The target is the bacterial acyl-CoA thioester hydrolase YbgC.

Target sequence: MVSMRPVSGELRDGAHHLPVRVYYEDTDAGGVLYHAGHIRFFERGRTEFLRAIGINQSKLNAAATEDRILFVVRKMTIEYLKPALLDDLLDVVTEVYDIAGPRITLKQELRREGEAIATADVLVISIGGNFRPVKLPQEMVDLMWSAGA

Starting minibinder: SELEKAQREEFDKLIDEMLKSVKGPPSEPDEGLRQIKQIFSNASPEEKKIILKQLREGHKEMLEMDKEEEEQQ

The two are predicted to dock like this:
Amino acid sequence: MVSMRPVSGELRDGAHHLPVRVYYEDTDAGGVLYHAGHIRFFERGRTEFLRAIGINQSKLNAAATEDRILFVVRKMTIEYLKPALLDDLLDVVTEVYDIAGPRITLKQELRREGEAIATADVLVISIGGNFRPVKLPQEMVDLMWSAGA
Amino acid sequence: SELEKAQREEFDKLIDEMLKSVKGPPSEPDEGLRQIKQIFSNASPEEKKIILKQLREGHKEMLEMDKEEEEQQ
């Protein structure tokens, strides 16, 4: 039996780092990473950041309605600095910038060999089972900030 | 049904308004959005009515938070 584990990245230097490879499926006809590809890579970075700090989204989603927490991207501002190409190895960097009640501001980058090729400012809202903004529980606030230390 | 079609159209509009600042090709759903879509899709027409009411109020609260943030700048 072969045991397989997905690459989850690592926490270092106050941020989460996830390696991703640009595959054919991620590129346009010219071999350049689609903007949708950037968005998917940034999402993977956020997902693996949460996993690394002990927040499991599937468990939060499965909780009873009154205890359920969902994270929704309210706003994402992306700057496309340089193209990424087929076979590039990128580092998806995710850092917590601010937390204010239900509002979580993240700063993310796609880097190639340490050089930023795209950046994102991401506003995430925590919402409850009634689909209204809810203050991020203190336990999660503490976890998110501990990753920045 | 005509009711379910109208409910789906309002749901899609609300979701788009909640995510309006993402530009680019057809959006990839995020993790929370996928869960919201699944909950709505599995709901009865009466449950969908409740969900839409909740989403309208949640969006209004998000807009109020946006205004308060701008005023603090």

All the structures and effects we will see come from computation, and none has been measured in an experiment.

We begin with M65I, in the binder's third helix, where methionine rests against the target's Pro102, Arg103 and Pro133. The prediction is essentially unchanged, so the starting design remains the parent. Isoleucine trades Pro102 for nearby Ile125, which suggests that either hydrophobic side chain can cover this patch.

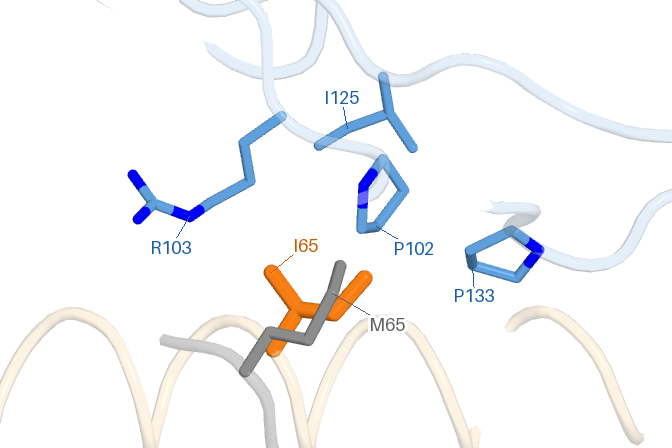
M65I beside target Pro102, Arg103, Ile125 and Pro133, with the old side chain gray, the new one orange and the target's residues blue. Each close-up shows one of several predicted models, with close polar atoms joined by dashes; some don't hold up in repeat predictions, and the text doesn't count them.

P25E takes us to the loop after the binder's first helix, where proline lies on the target's His35. This comes out level with the parent and is not kept. Glutamate only grazes target His35, Ile39 and Tyr80, so the proline's contact probably counts for little here.

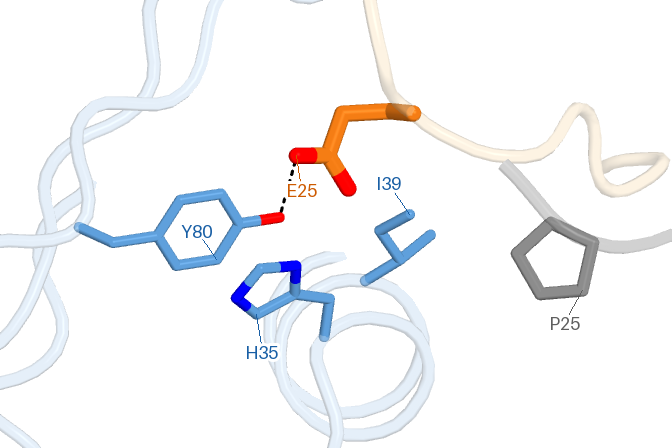
P25E near target His35, Ile39 and Tyr80, with the old binder laid onto the new pose.

G32N adds a side chain early in the second helix, where glycine makes a backbone hydrogen bond with the target's Phe71. We get a predicted loss, and the variant has no reliable placement on the target. With the backbones so close, there may be no room for asparagine.

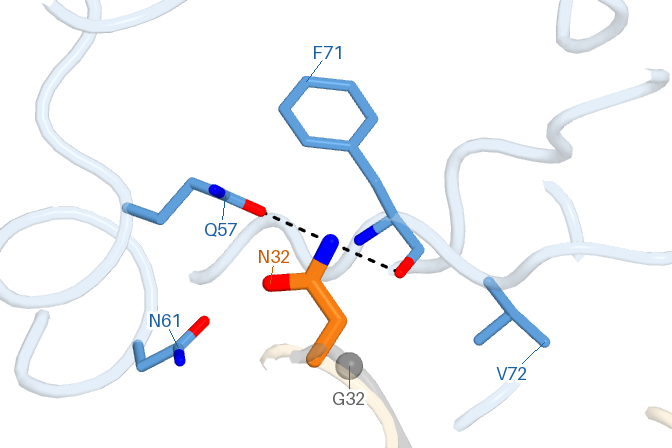
G32N with target Gln57, Asn61, Phe71 and Val72.

Now we combine L19Q, K23A, E31A and H59P. The binder's Leu19 and His59 brush the target around Arg74, Lys23 has no steady partner, and Glu31 hydrogen-bonds through its backbone to target Glu43, despite their like charges. The outcome is a predicted loss, with the binding mode uncertain. Proline could disrupt the third helix, but we cannot separate its effect from the others.

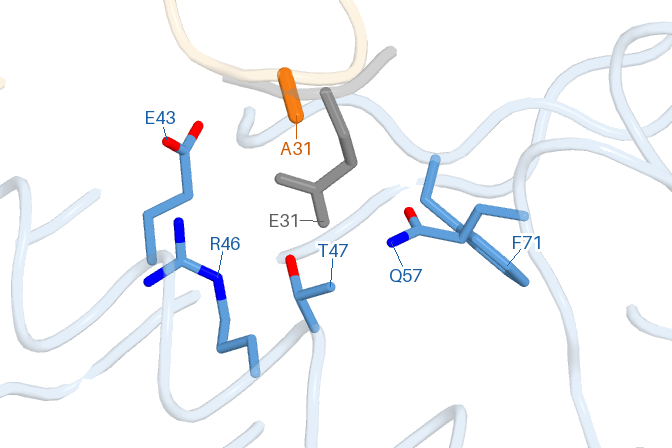
E31A with target Glu43, Arg46, Thr47, Gln57 and Phe71.

D66E lengthens an acidic side chain in the third helix that forms salt bridges with the target's Arg74 and Arg103. The prediction holds steady, and the parent stays. Glutamate keeps only the bridge to Arg74, while binder Lys20 gains a backbone hydrogen bond to that arginine. Either acid seems to suit this positive patch.

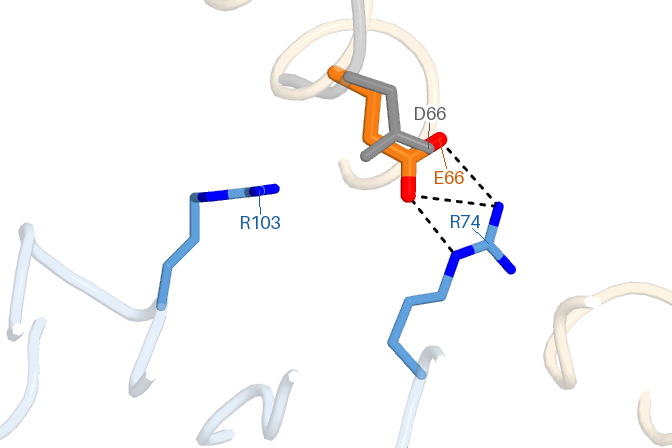
D66E with target Arg74 and Arg103.

Next come E31D, I51Q, L55M and E61K. Along with binder Glu31 beside target Glu43, these replace Ile51 and Leu55, which lie against the target's Phe131, and Glu61, which touches its Pro133 and pairs with its Arg132. Together they give a predicted loss, and no dependable complex emerges. A polar group against an aromatic ring and a lysine facing an arginine are both plausible causes.

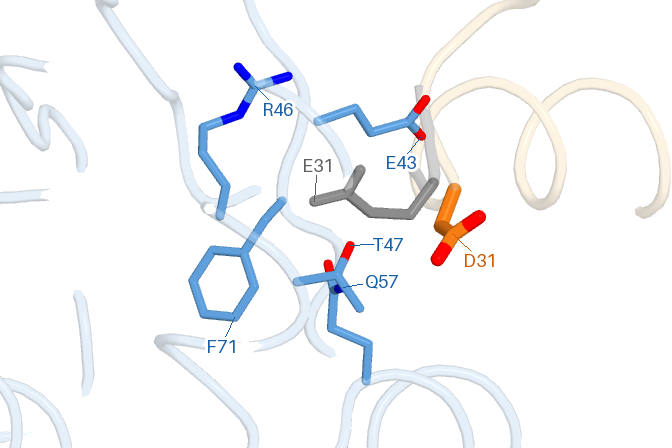
E31D with target Glu43, Arg46, Thr47, Gln57 and Phe71.

D30L sits in the loop just before the second helix, where aspartate touches the target's Val73 and hydrogen-bonds to its backbone. This brings a large predicted gain, and the variant becomes the parent. Leucine gives up the hydrogen bond but spreads across target Ile39, Glu43 and Val73, and the binder's Ser21 and Val22 now engage target Arg74. Covering that partly hydrophobic surface probably helps seat the loop.

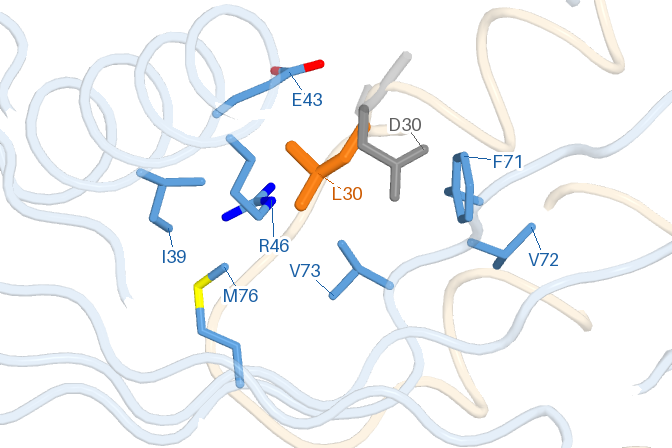
D30L with target Ile39, Glu43, Arg46, Val73 and their neighbors.

On this parent we try E31K, L55V, E68L and E69N. The binder's Glu31 now has a salt bridge to target Arg46 as well as its contacts with Glu43. Binder Leu55 lies on target Phe131, and Glu68 and Glu69 skim target Arg103. The predicted loss is large. Lys31 pairs with Glu43, but the backbone hydrogen bond and the Arg46 bridge are gone. Val55 still reaches Phe131, Asn69 meets Arg103, and Leu68 has no stable contact. An attractive new charge pair evidently does not offset the combined cost.

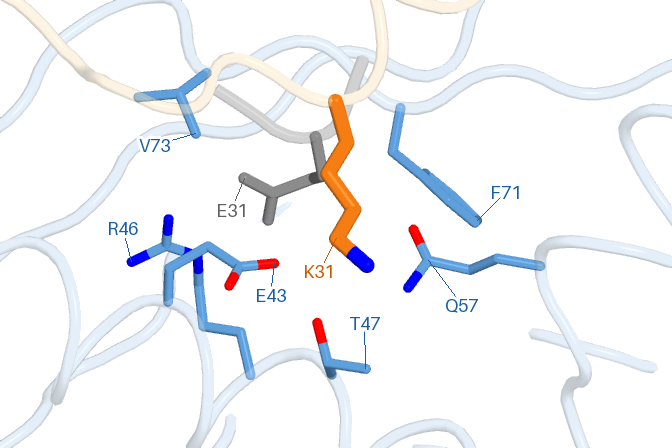
E31K with target Glu43, Arg46, Thr47 and their neighbors.

E9K reverses a charge in the first helix, at a position with no lasting target contact. The effect is predicted to be neutral, and we leave it behind. Lysine finds no partner either, as we might expect away from the interface.

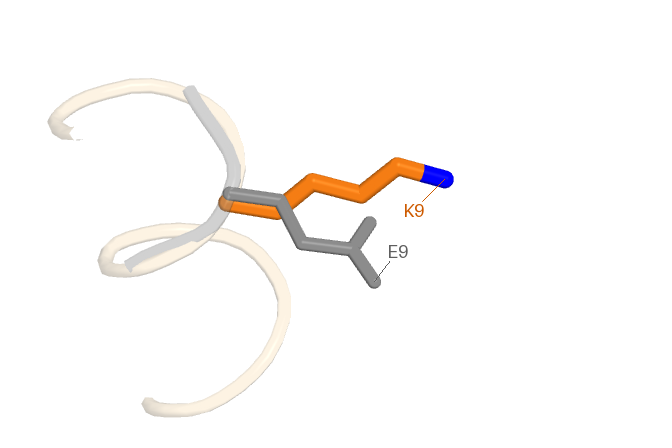
E9K, with no target residue close enough to be drawn.

I36L, I39M, Q54R and L55V span the second and third helices. The binder's Ile36, Ile39 and Leu55 gather around target Phe131, with Ile39 also touching target Arg68, while binder Gln54 lies on target Asn130. Here we see a large predicted loss, and the binder's position becomes uncertain. The cluster around Phe131 may need particular shapes as well as hydrophobicity, though the added arginine could also be responsible.

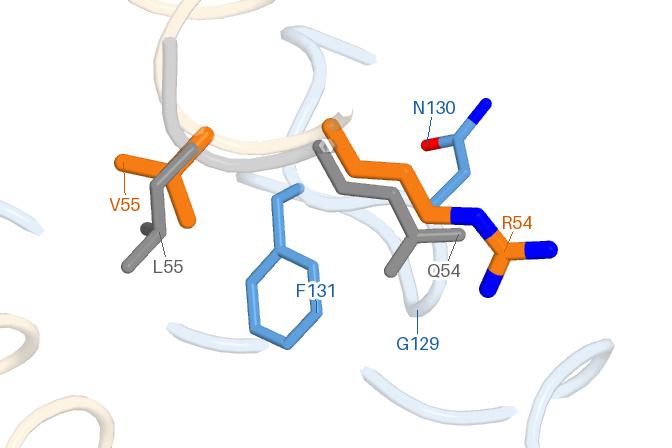
Q54R and L55V with target Gly129, Asn130 and Phe131.

Consider L30Y, E31Y, E57W and E69L. In the parent, Leu30 covers target Ile39, Glu43 and Val73, and Glu31 engages target Glu43 and Arg46. Binder Glu57 pairs with target Arg132, and Glu69 lightly touches target Arg103 and Leu123. A large predicted loss follows. Tyr30 keeps only Val73, Tyr31 turns to target Gln57, Trp57 lies on Arg132 without a charge pair, and Leu69 stays marginal. Neighboring aromatic rings may be too bulky here, and the lost salt bridges could add to the cost.

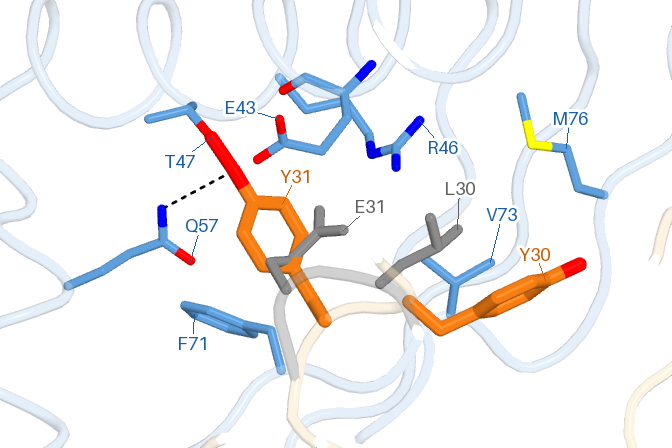
E31Y and L30Y with target Glu43, Arg46, Gln57, Val73 and their neighbors.

E31P changes only the glutamate at the start of the binder's second helix, with its backbone hydrogen bond to target Glu43 and its bridge to Arg46. That alone produces a large predicted loss. Proline still touches Glu43, but it has neither a backbone NH to donate nor a charge. The binder's Pro25 and Pro26 also leave target Met76, suggesting that Glu31 helps position the preceding loop.

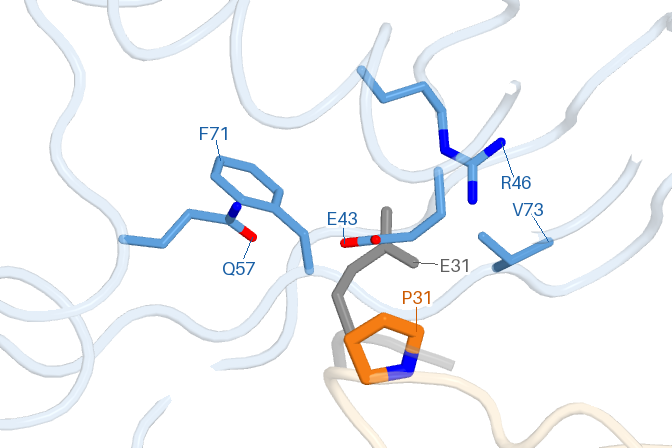
E31P with target Glu43, Arg46, Gln57, Phe71 and Val73.

We turn to G24R, E31W, R34H and E61D. Binder Gly24 grazes target Met76, Glu31 and Arg34 both engage target Glu43, and Glu61 rests on target Pro133. The set gives a large predicted loss. Trp31 makes broad contact, including target Leu50, Phe71 and Val124, and hydrogen-bonds to Gln57. Asp61 pairs with target Arg132, while Arg24 remains peripheral. However, His34 has no steady partner, and binder Leu30 comes away from target Ile39 and Glu43. The added surface apparently cannot replace the parent's arrangement around Glu43.

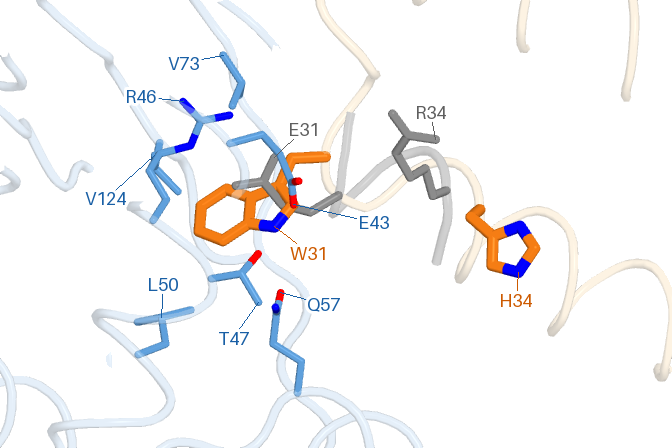
E31W and R34H with target Glu43, Arg46, Leu50, Gln57 and their neighbors.

E31R, by itself, puts a positive charge where the binder's glutamate sits beside target Glu43 and pairs with Arg46. This too is a large predicted loss. Arginine touches Glu43 without forming a salt bridge, and both the backbone hydrogen bond and the Arg46 pairing disappear. Glutamate's fit among these neighbors seems to outweigh the nearby like charge.

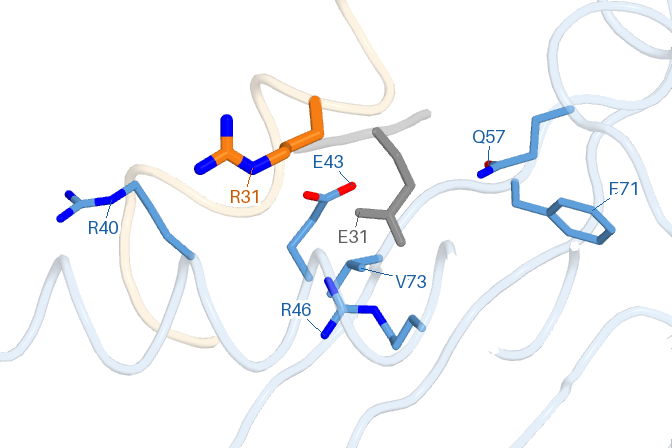
E31R with target Arg40, Glu43, Arg46 and their neighbors.

Now take E31T, L55V, M62E and L63F. Besides binder Glu31 at target Glu43 and Arg46, and Leu55 at target Phe131, these alter Met62, which lies across the target's Arg74, Ile125 and Pro133, and Leu63, which just reaches Arg74. The result is a large predicted loss, with no trustworthy pose. Burying a charge at position 62 is probably costly, although replacing Glu31 might be enough alone.

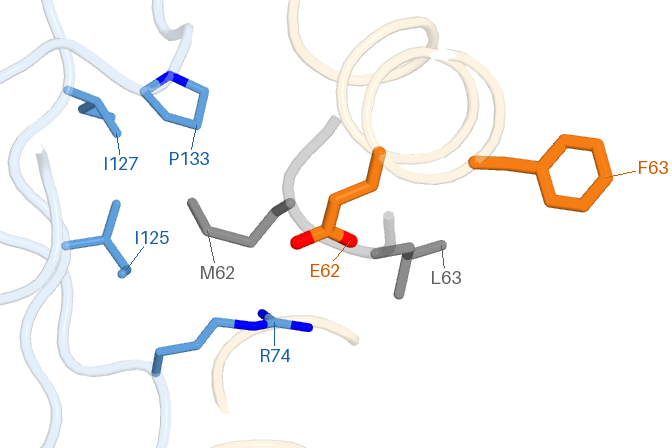
M62E and L63F with target Arg74, Ile125, Ile127 and Pro133, the variant laid onto the earlier design's pose.

Q35V is in the second helix, where glutamine touches the target's Asn61 and Leu70 and hydrogen-bonds to Asn61. We find a predicted loss. Valine still touches both but cannot make that bond, and several of the binder's loop contacts fall away. A short, branched side chain may suit this helical position less well than a longer polar one.

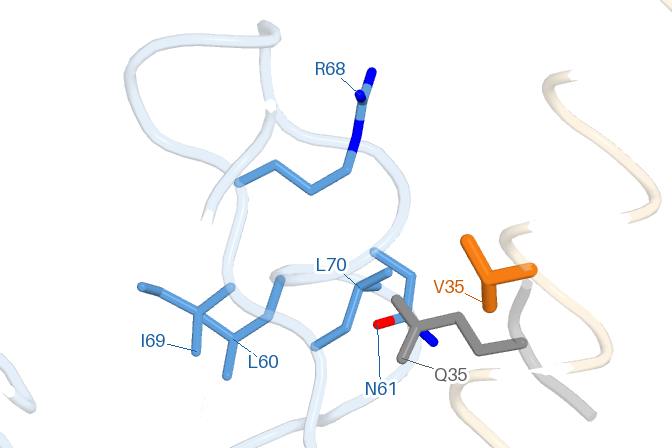
Q35V with target Asn61, Leu70 and their neighbors.

Then we have P26L, S27K, L30D and H59F. Binder Pro26 rests on target Met76, Leu30 covers target Ile39, Glu43 and Val73, and neither Ser27 nor His59 has a steady contact. The combination yields a predicted gain and becomes the parent. The restored Asp30 hydrogen-bonds to the backbone of Val73 again. Leu26 just brushes target Ile39, Phe59 grazes target Arg74, and Lys27 stays free. Binder Glu31 exchanges its Arg46 bridge for a hydrogen bond to target Thr47, and Gly32 loses its backbone bond to target Phe71. These contacts do not readily explain the gain. Since leucine beat aspartate earlier, the preference at position 30 may depend on the surrounding loop.

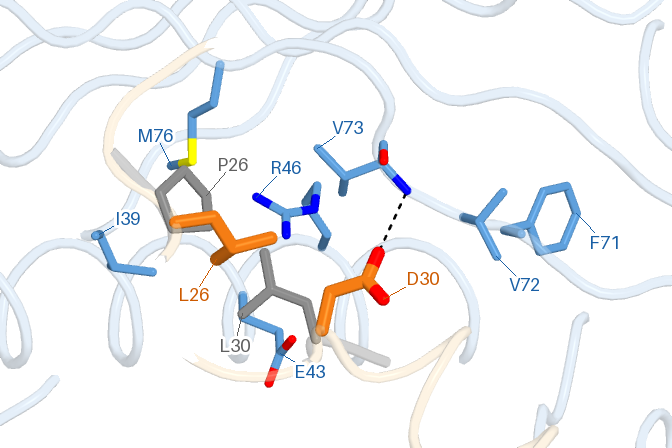
L30D and P26L with target Ile39, Glu43, Val73, Met76 and their neighbors.

Q35E replaces a glutamine that, in this parent, lies on target Leu70 and hydrogen-bonds to the backbone of target Gln57. There is no appreciable predicted change, so we keep the parent. Glutamate retains the Leu70 contact without the hydrogen bond, suggesting that length and shape matter more here than that bond.

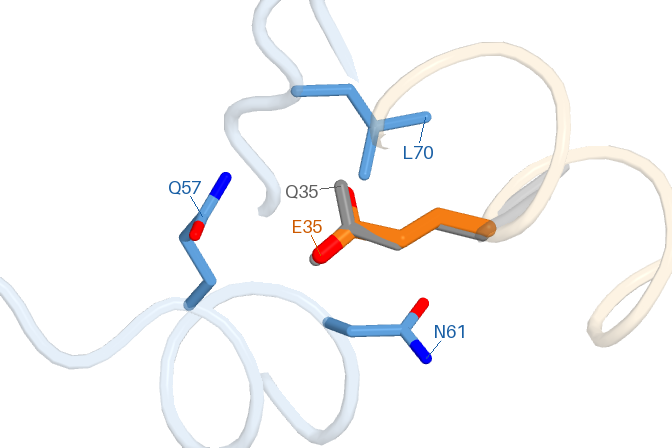
Q35E with target Gln57, Asn61 and Leu70.

The best design therefore carries P26L, S27K and H59F, with position 30 back at aspartate. It shows a large predicted gain over the start, and its interface is modelled with confidence.

Final sequence: SELEKAQREEFDKLIDEMLKSVKGPLKEPDEGLRQIKQIFSNASPEEKKIILKQLREGFKEMLEMDKEEEEQQ

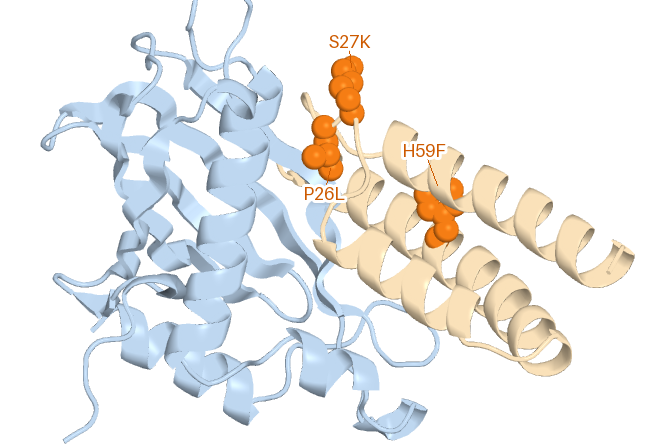
The whole final complex, with the target pale blue, the binder pale orange and side chains that differ from the start as orange spheres.

So what does this target want? The predictions favor keeping binder Glu31, with its backbone bonded to target Glu43 and binder Arg34 pairing with that same residue. Every variant that replaces Glu31 does worse, including those with proline or arginine alone. They also favor glycine over asparagine at binder position 32, and glutamine or glutamate over valine at 35. Position 30, against target Val73, can take leucine or aspartate depending on context, while binder Ser21 to Lys23 lie along the target's strand from Val73 to Met76.

On the hydrophobic side, the predictions favor leaving binder Ile36, Ile39, Ile51 and Leu55 around target Phe131, and Met62 against target Ile125 and Pro133, although these were only changed in groups. Binder position 65 accepts methionine or isoleucine. Acidic side chains at 57, 66, 68 and 69 meet the target's Arg132, Arg74 and Arg103, and either acid serves at 66. What the predictions discourage is reversing the charge at 31 just because Glu43 is close, crowding the start of the second helix with large side chains, and making combined changes that put polar groups into the hydrophobic contacts.